Target, a bacterial pyruvate:ferredoxin oxidoreductase core domain-containing protein: MEEYNLEGAEIVFAAYGTVSRIVKNAIKALEKEGIKAGLIRPITLWPFPKANFLKAADMPSVKAFMSVEMSMGQMVEDVELSVKGKKPVYFYGRTGGMIPTPKAIVEEAKKILGGAK

Starting design, a 77-residue minibinder: DEEQKEFLEDMLEDARYIAYYLERRSSDVRWEIEPLAEGPLDPDLVVLKRISDNEFYLSAFNPKGEEVPVYRIYRVN

Structure prediction before any mutation:
């Protein structure tokens, strides 16, 4: 499991594999726009890092989670179970199984947080 | 090189999670992963292709922009 840039984050992404690299680029882009974002990356198949997500859900700065996946929205269910309804959990995946782009992730995060500043 | 090795490991992580979630949907089936290719690959582009109900390819692209199947994810039973 990896944690990236969680301190003060307003939105926390969940991503694994190659998608986690794209999410880190999106986090850097969001920071340039004044939006703090973080990542929790599950690396091992089991156990799912439920405690890490629950701890992040208790952080006052965190307003939402987003599971970023290639076309298969299955990890979002594990994130929802982990945060126990304390914060909203969203899903983003691209049609056709293509890896999401940093720009698309940034735009979705801004929509969820109520727009860019 | 080290960037190519890291990318292939990240793609294997993708493939392992895809197989894991497929098995969670149907506990009496098994999915396996077959490595098909090694670099050089563009680390910015990945696509998951469904071939059939029992087979997926996880592909990257070479520097010429050609699709290269890197892992085959397939049902064995």

The binder's first helix lies across target residues Y16 to T18 and R41 to L45, and reaches a target helix bearing Q74, M75 and D78. A binder loop and the second strand meet the target's R21, M70 and the loop from G97 to I99. The structures and binding effects described here may be plausible, but all are computed rather than measured.

Each step makes one or two substitutions in the parent sequence, the best design so far.

## Step 1: Y20->L

Q: Binder Y20, in the first helix, rests against target L45. What does Y20->L do?

A: It is predicted to impair binding and is dropped. No reliable bound arrangement emerges, but leucine may cover L45 less well than a broad ring does.

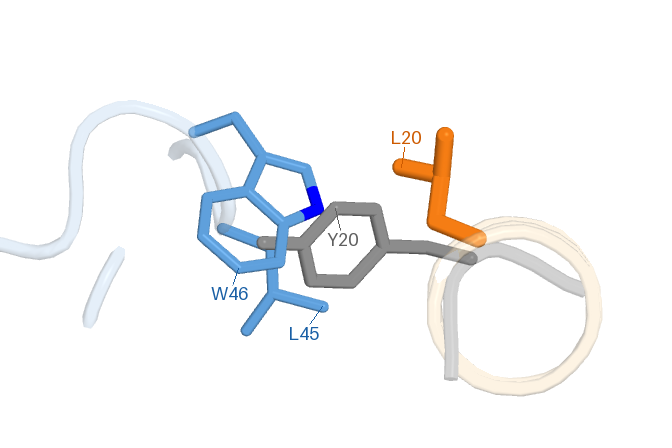
Y20->L beside target L45 and W46, with the old side chain gray, the new one orange and target residues blue. Dashes in these pictures mark polar contacts in a single prediction; the description keeps to bonds found in a majority of the models.

## Step 2: P35->K

Q: P35, in the binder's first strand, has no lasting target contact. Does P35->K matter?

A: Predicted affinity rises, and K35 joins the parent sequence. The lysine finds no stable partner on the target, but binder D44 gains a salt bridge to target R21, so the benefit may be indirect.

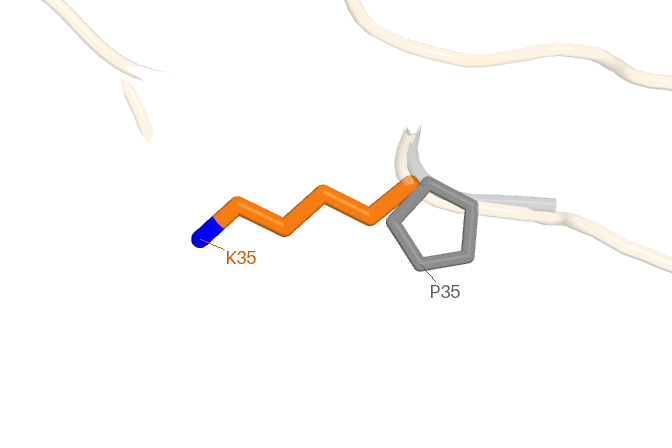
P35->K, with no target residue near enough to draw.

## Step 3: E13->A and R16->Q

Q: In the first helix, binder E13 forms a salt bridge with target R41 and a hydrogen bond to the target's G17 backbone, while binder R16 touches target L45. What follows from E13->A with R16->Q?

A: The modelled interface deteriorates sharply, and neither is kept. The binder cannot be placed with confidence. Alanine can make neither polar bond of E13, a plausible cause, though R16->Q may share the blame.

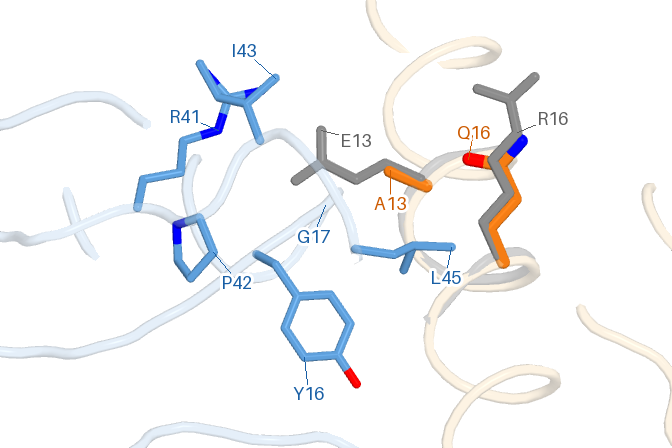
E13->A and R16->Q near target G17, R41 and L45.

## Step 4: E3->W

Q: Binder E3, early in the first helix, has no consistent target contact in this parent sequence. How does E3->W fare?

A: Predicted affinity falls steeply, so E3 stays. Tryptophan gains no lasting contact. Binder L48 now touches target M70, but binder D44 loses its salt bridge to target R21, suggesting that the bulky ring disturbs that charged patch.

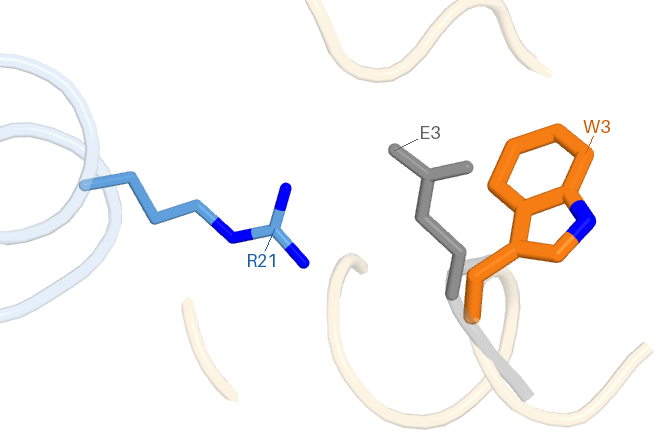
E3->W near target R21.

## Step 5: Y21->F

Q: Binder Y21, in the first helix, lies against target Q74 and M75 and hydrogen-bonds to D78. What happens when Y21->F removes its hydroxyl?

A: The modelled interface deteriorates, and tyrosine is retained. Phenylalanine still meets target Q74 and M75 and adds Y16, so the missing bond to D78 is the likely cost.

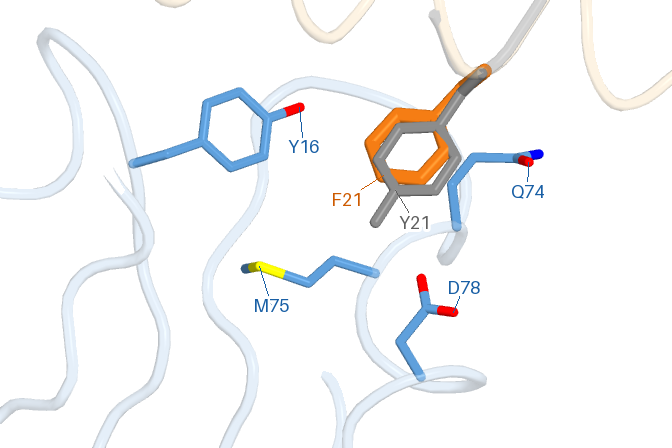
Y21->F among target Y16, Q74, M75 and D78.

## Step 6: F7->W and E13->Q

Q: Along the first helix, binder F7 touches target T18, and binder E13 engages target G17 and R41. What is the effect of F7->W with E13->Q?

A: The pair is predicted to impair binding severely and is discarded. The binder's placement becomes uncertain. Neutral glutamine cannot form the R41 salt bridge, but the larger ring at binder position 7 could also be responsible.

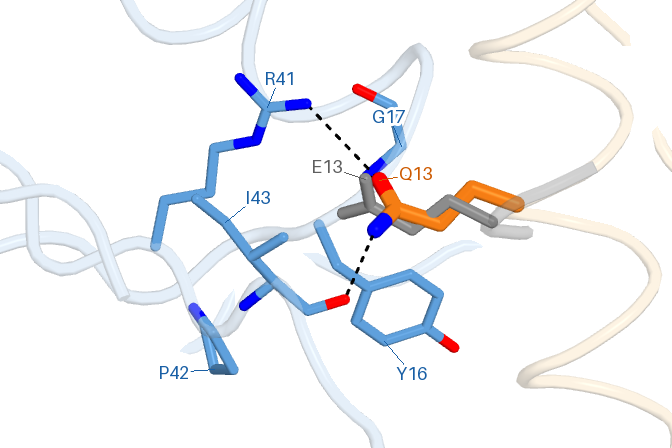
E13->Q near target Y16, G17 and R41.

## Step 7: R16->I

Q: Binder R16 leans on target L45 from the first helix. How does the hydrophobic substitution R16->I compare?

A: Predicted affinity falls, leaving R16 in place. Isoleucine still touches L45, and binder R25 settles against target Q74, but binder Y17 loses its packing with target T44. The branched side chain may shift how the helix sits.

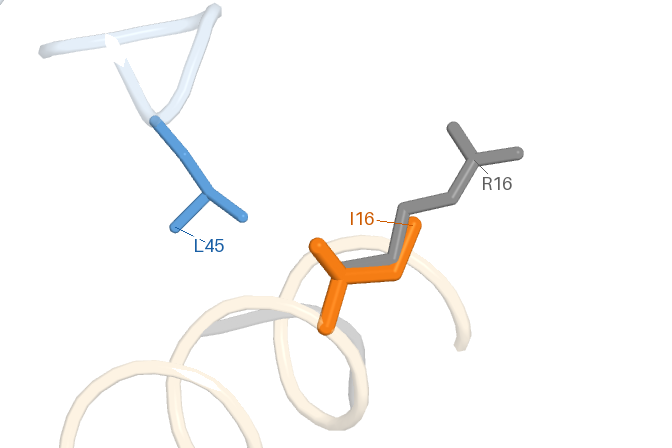
R16->I beside target L45.

## Step 8: Y21->R

Q: Binder Y21 contacts target Q74, M75 and the acidic D78. What does a positive charge, through Y21->R, do here?

A: The modelled interface deteriorates greatly, and the substitution is rejected. There is no dependable complex to inspect. Arginine could in principle pair with D78, but its flexible chain probably cannot replace the ring's packing.

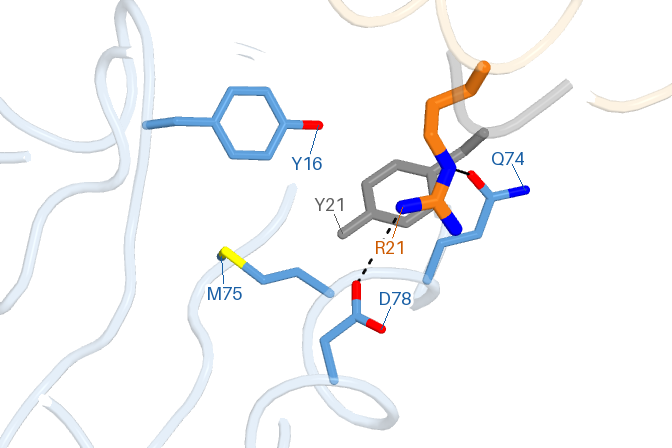
Y21->R with target Y16, Q74, M75 and D78.

## Step 9: L48->F

Q: L48, in the binder's second strand, shares a backbone hydrogen bond with target G97. What comes of L48->F?

A: Predicted affinity falls a long way, so leucine remains. The backbone bond survives and phenylalanine adds packing against G97, so the contacts do not explain the loss. Space for a rigid ring may be limited.

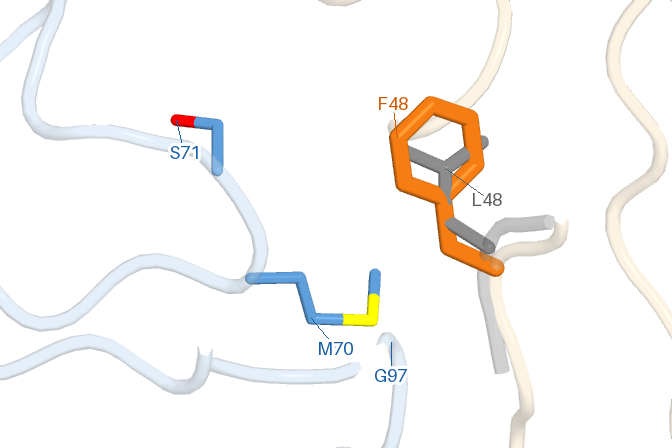
L48->F near target M70, S71 and G97.

## Step 10: R25->E and L41->F

Q: Binder R25, late in the first helix, only grazes target Q74, and binder loop residue L41 has no regular target contact. What do R25->E and L41->F do together?

A: They are predicted to improve binding, and both enter the parent sequence. E25 hydrogen-bonds to target Q74, while F41 makes no lasting target contact. The new bond is one possible reason, but neither substitution can be credited alone.

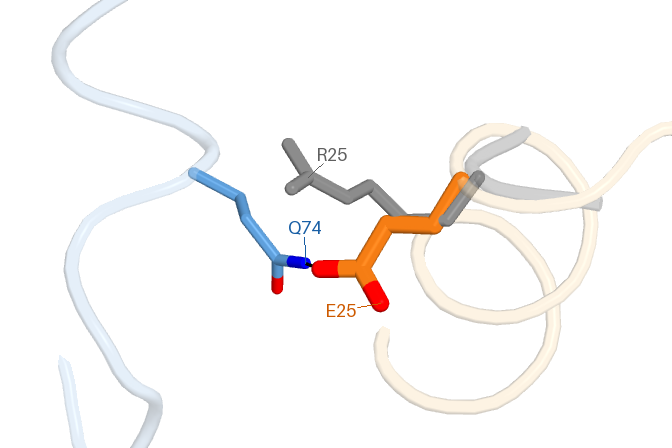
R25->E beside target Q74.

## Step 11: Y21->H

Q: Binder Y21 still spans target Q74, M75 and D78. How does Y21->H, with its smaller polar ring, perform?

A: It is predicted to impair binding greatly and is set aside. Histidine touches and hydrogen-bonds to Q74 but loses M75 and D78, while binder L58 gains contact with target M70. Of the residues tried here, apparently only tyrosine combines the packing with the reach to D78.

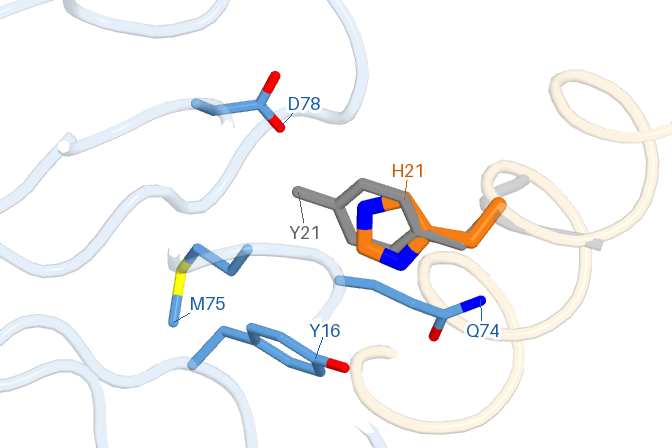
Y21->H among target Y16, Q74, M75 and D78.

## Step 12: V47->W

Q: V47, in the binder's second strand, sits against target M98. What does the much larger side chain of V47->W bring?

A: The modelled interface improves, and W47 is carried forward. It lies against target G97 and M98 and hydrogen-bonds to the G96 backbone, while binder L48 gains packing with target M70 and S71. Glycines leave their backbone exposed, which probably suits a flat ring with an NH donor.

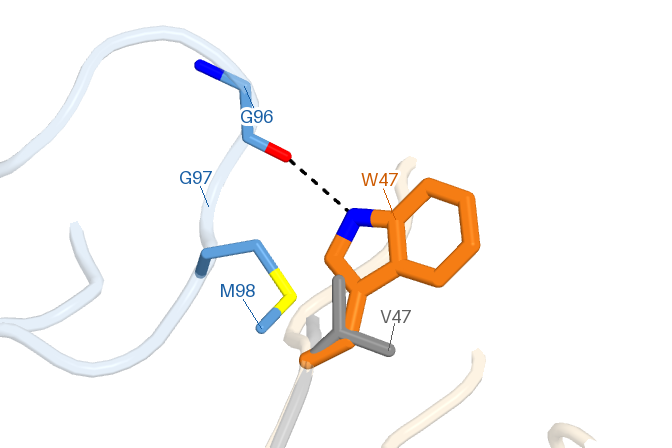
V47->W beside target G96, G97 and M98.

## Step 13: E3->L and D14->L

Q: Binder E3 now forms a salt bridge with target R21. In the same helix, binder D14 touches target G17, T18 and M70, hydrogen-bonding to both the backbone and side chain of T18. What results from E3->L with D14->L?

A: Predicted affinity falls sharply, and both acids stay. The bound position is unresolved. Leucine can make none of those polar bonds, which likely matters, although the two effects cannot be separated.

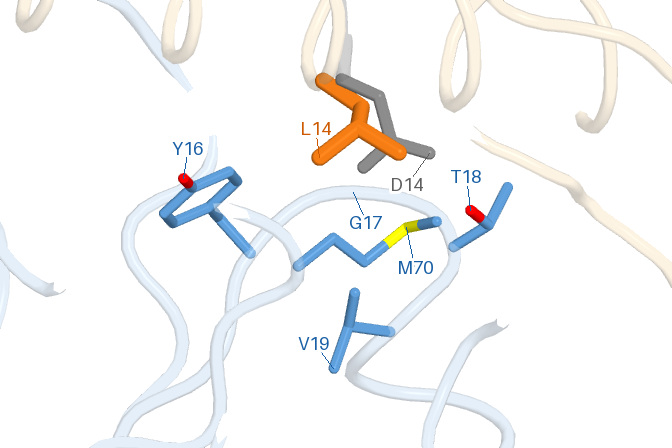
D14->L near target G17, T18 and M70.

## Step 14: E25->T

Q: Binder E25 hydrogen-bonds to target Q74. What happens when E25->T makes this helix residue shorter and neutral?

A: Predicted affinity is about the same, and the parent sequence keeps E25. Threonine only brushes Q74, so that bond seems to contribute little. The gain in step 10 may instead reflect removing the arginine or adding F41.

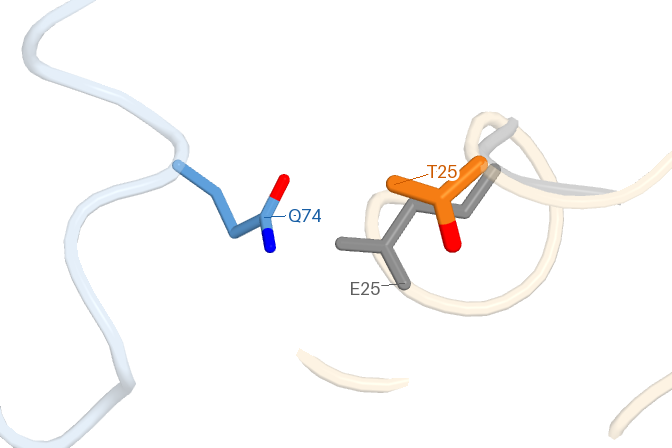
E25->T beside target Q74.

## Step 15: E13->R

Q: Binder E13 bonds to the target's G17 backbone and pairs with its R41. What does the charge reversal E13->R do?

A: The modelled interface deteriorates, so glutamate stays. Arginine loses those contacts and places a positive charge near R41. Lost bonds and repulsion are the likely causes, consistent with steps 3 and 6.

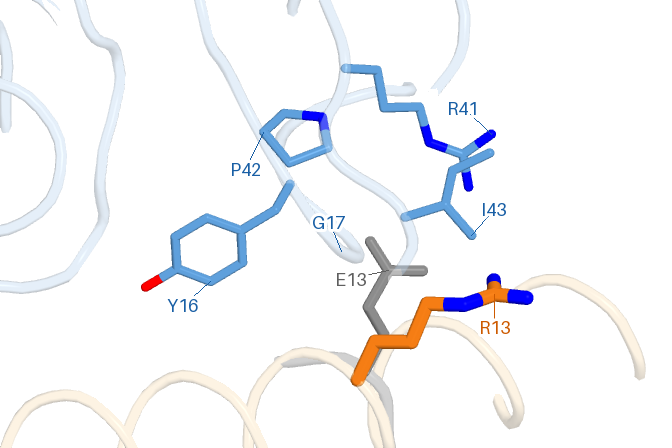
E13->R near target Y16, G17 and R41.

## Step 16: D10->S

Q: Binder D10, a helical turn from E13, also forms a salt bridge with target R41 and touches G17 and T18. How does D10->S fare?

A: Predicted affinity holds roughly steady, and D10 is retained. Serine keeps the G17 and T18 contacts without the salt bridge, suggesting that this charge is dispensable while binder E13 is present.

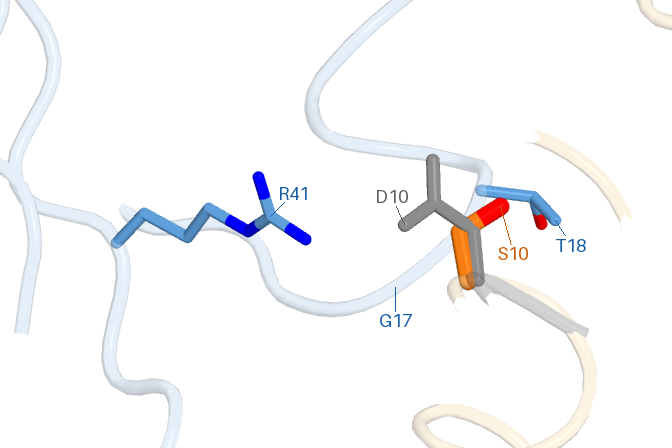
D10->S near target G17, T18 and R41.

## What the predictions favor

The best design carries P35->K, R25->E, L41->F and V47->W. Its interface is modelled with confidence, and its predicted binding is far better than that of the starting design.

Final sequence: DEEQKEFLEDMLEDARYIAYYLERESSDVRWEIEKLAEGPFDPDLVWLKRISDNEFYLSAFNPKGEEVPVYRIYRVN

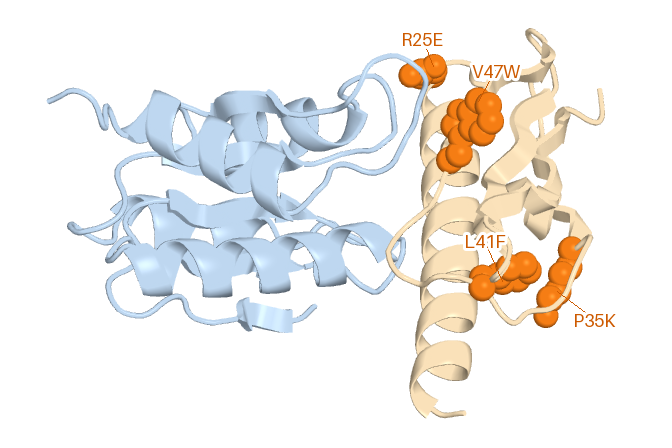
The final complex, with the target pale blue, the binder pale orange and side chains that differ from the start as orange spheres.

The predictions favor a binder helix with glutamate at 13, facing target G17 and R41, and tyrosine at 21, reaching target M75 and D78. Binder Y20 and R16 suit target L45 better than the aliphatic replacements tried. Acids at binder positions 3 and 14, facing target R21 and T18 respectively, appear worth keeping, though D14 is only changed as part of a pair. Binder Y17 lies across target Y16 and P42 to L45 but is untested.

On the binder's second strand, the predictions favor tryptophan at 47 against the target's G96 to M98 loop, with leucine at 48. Lysine at binder position 35 seems to help indirectly, while positions 10 and 25 tolerate small polar residues.

They argue against bulky rings at binder positions 3 and 48, a positive charge facing target R41, and replacements for binder Y21 that give up either its ring or its hydroxyl.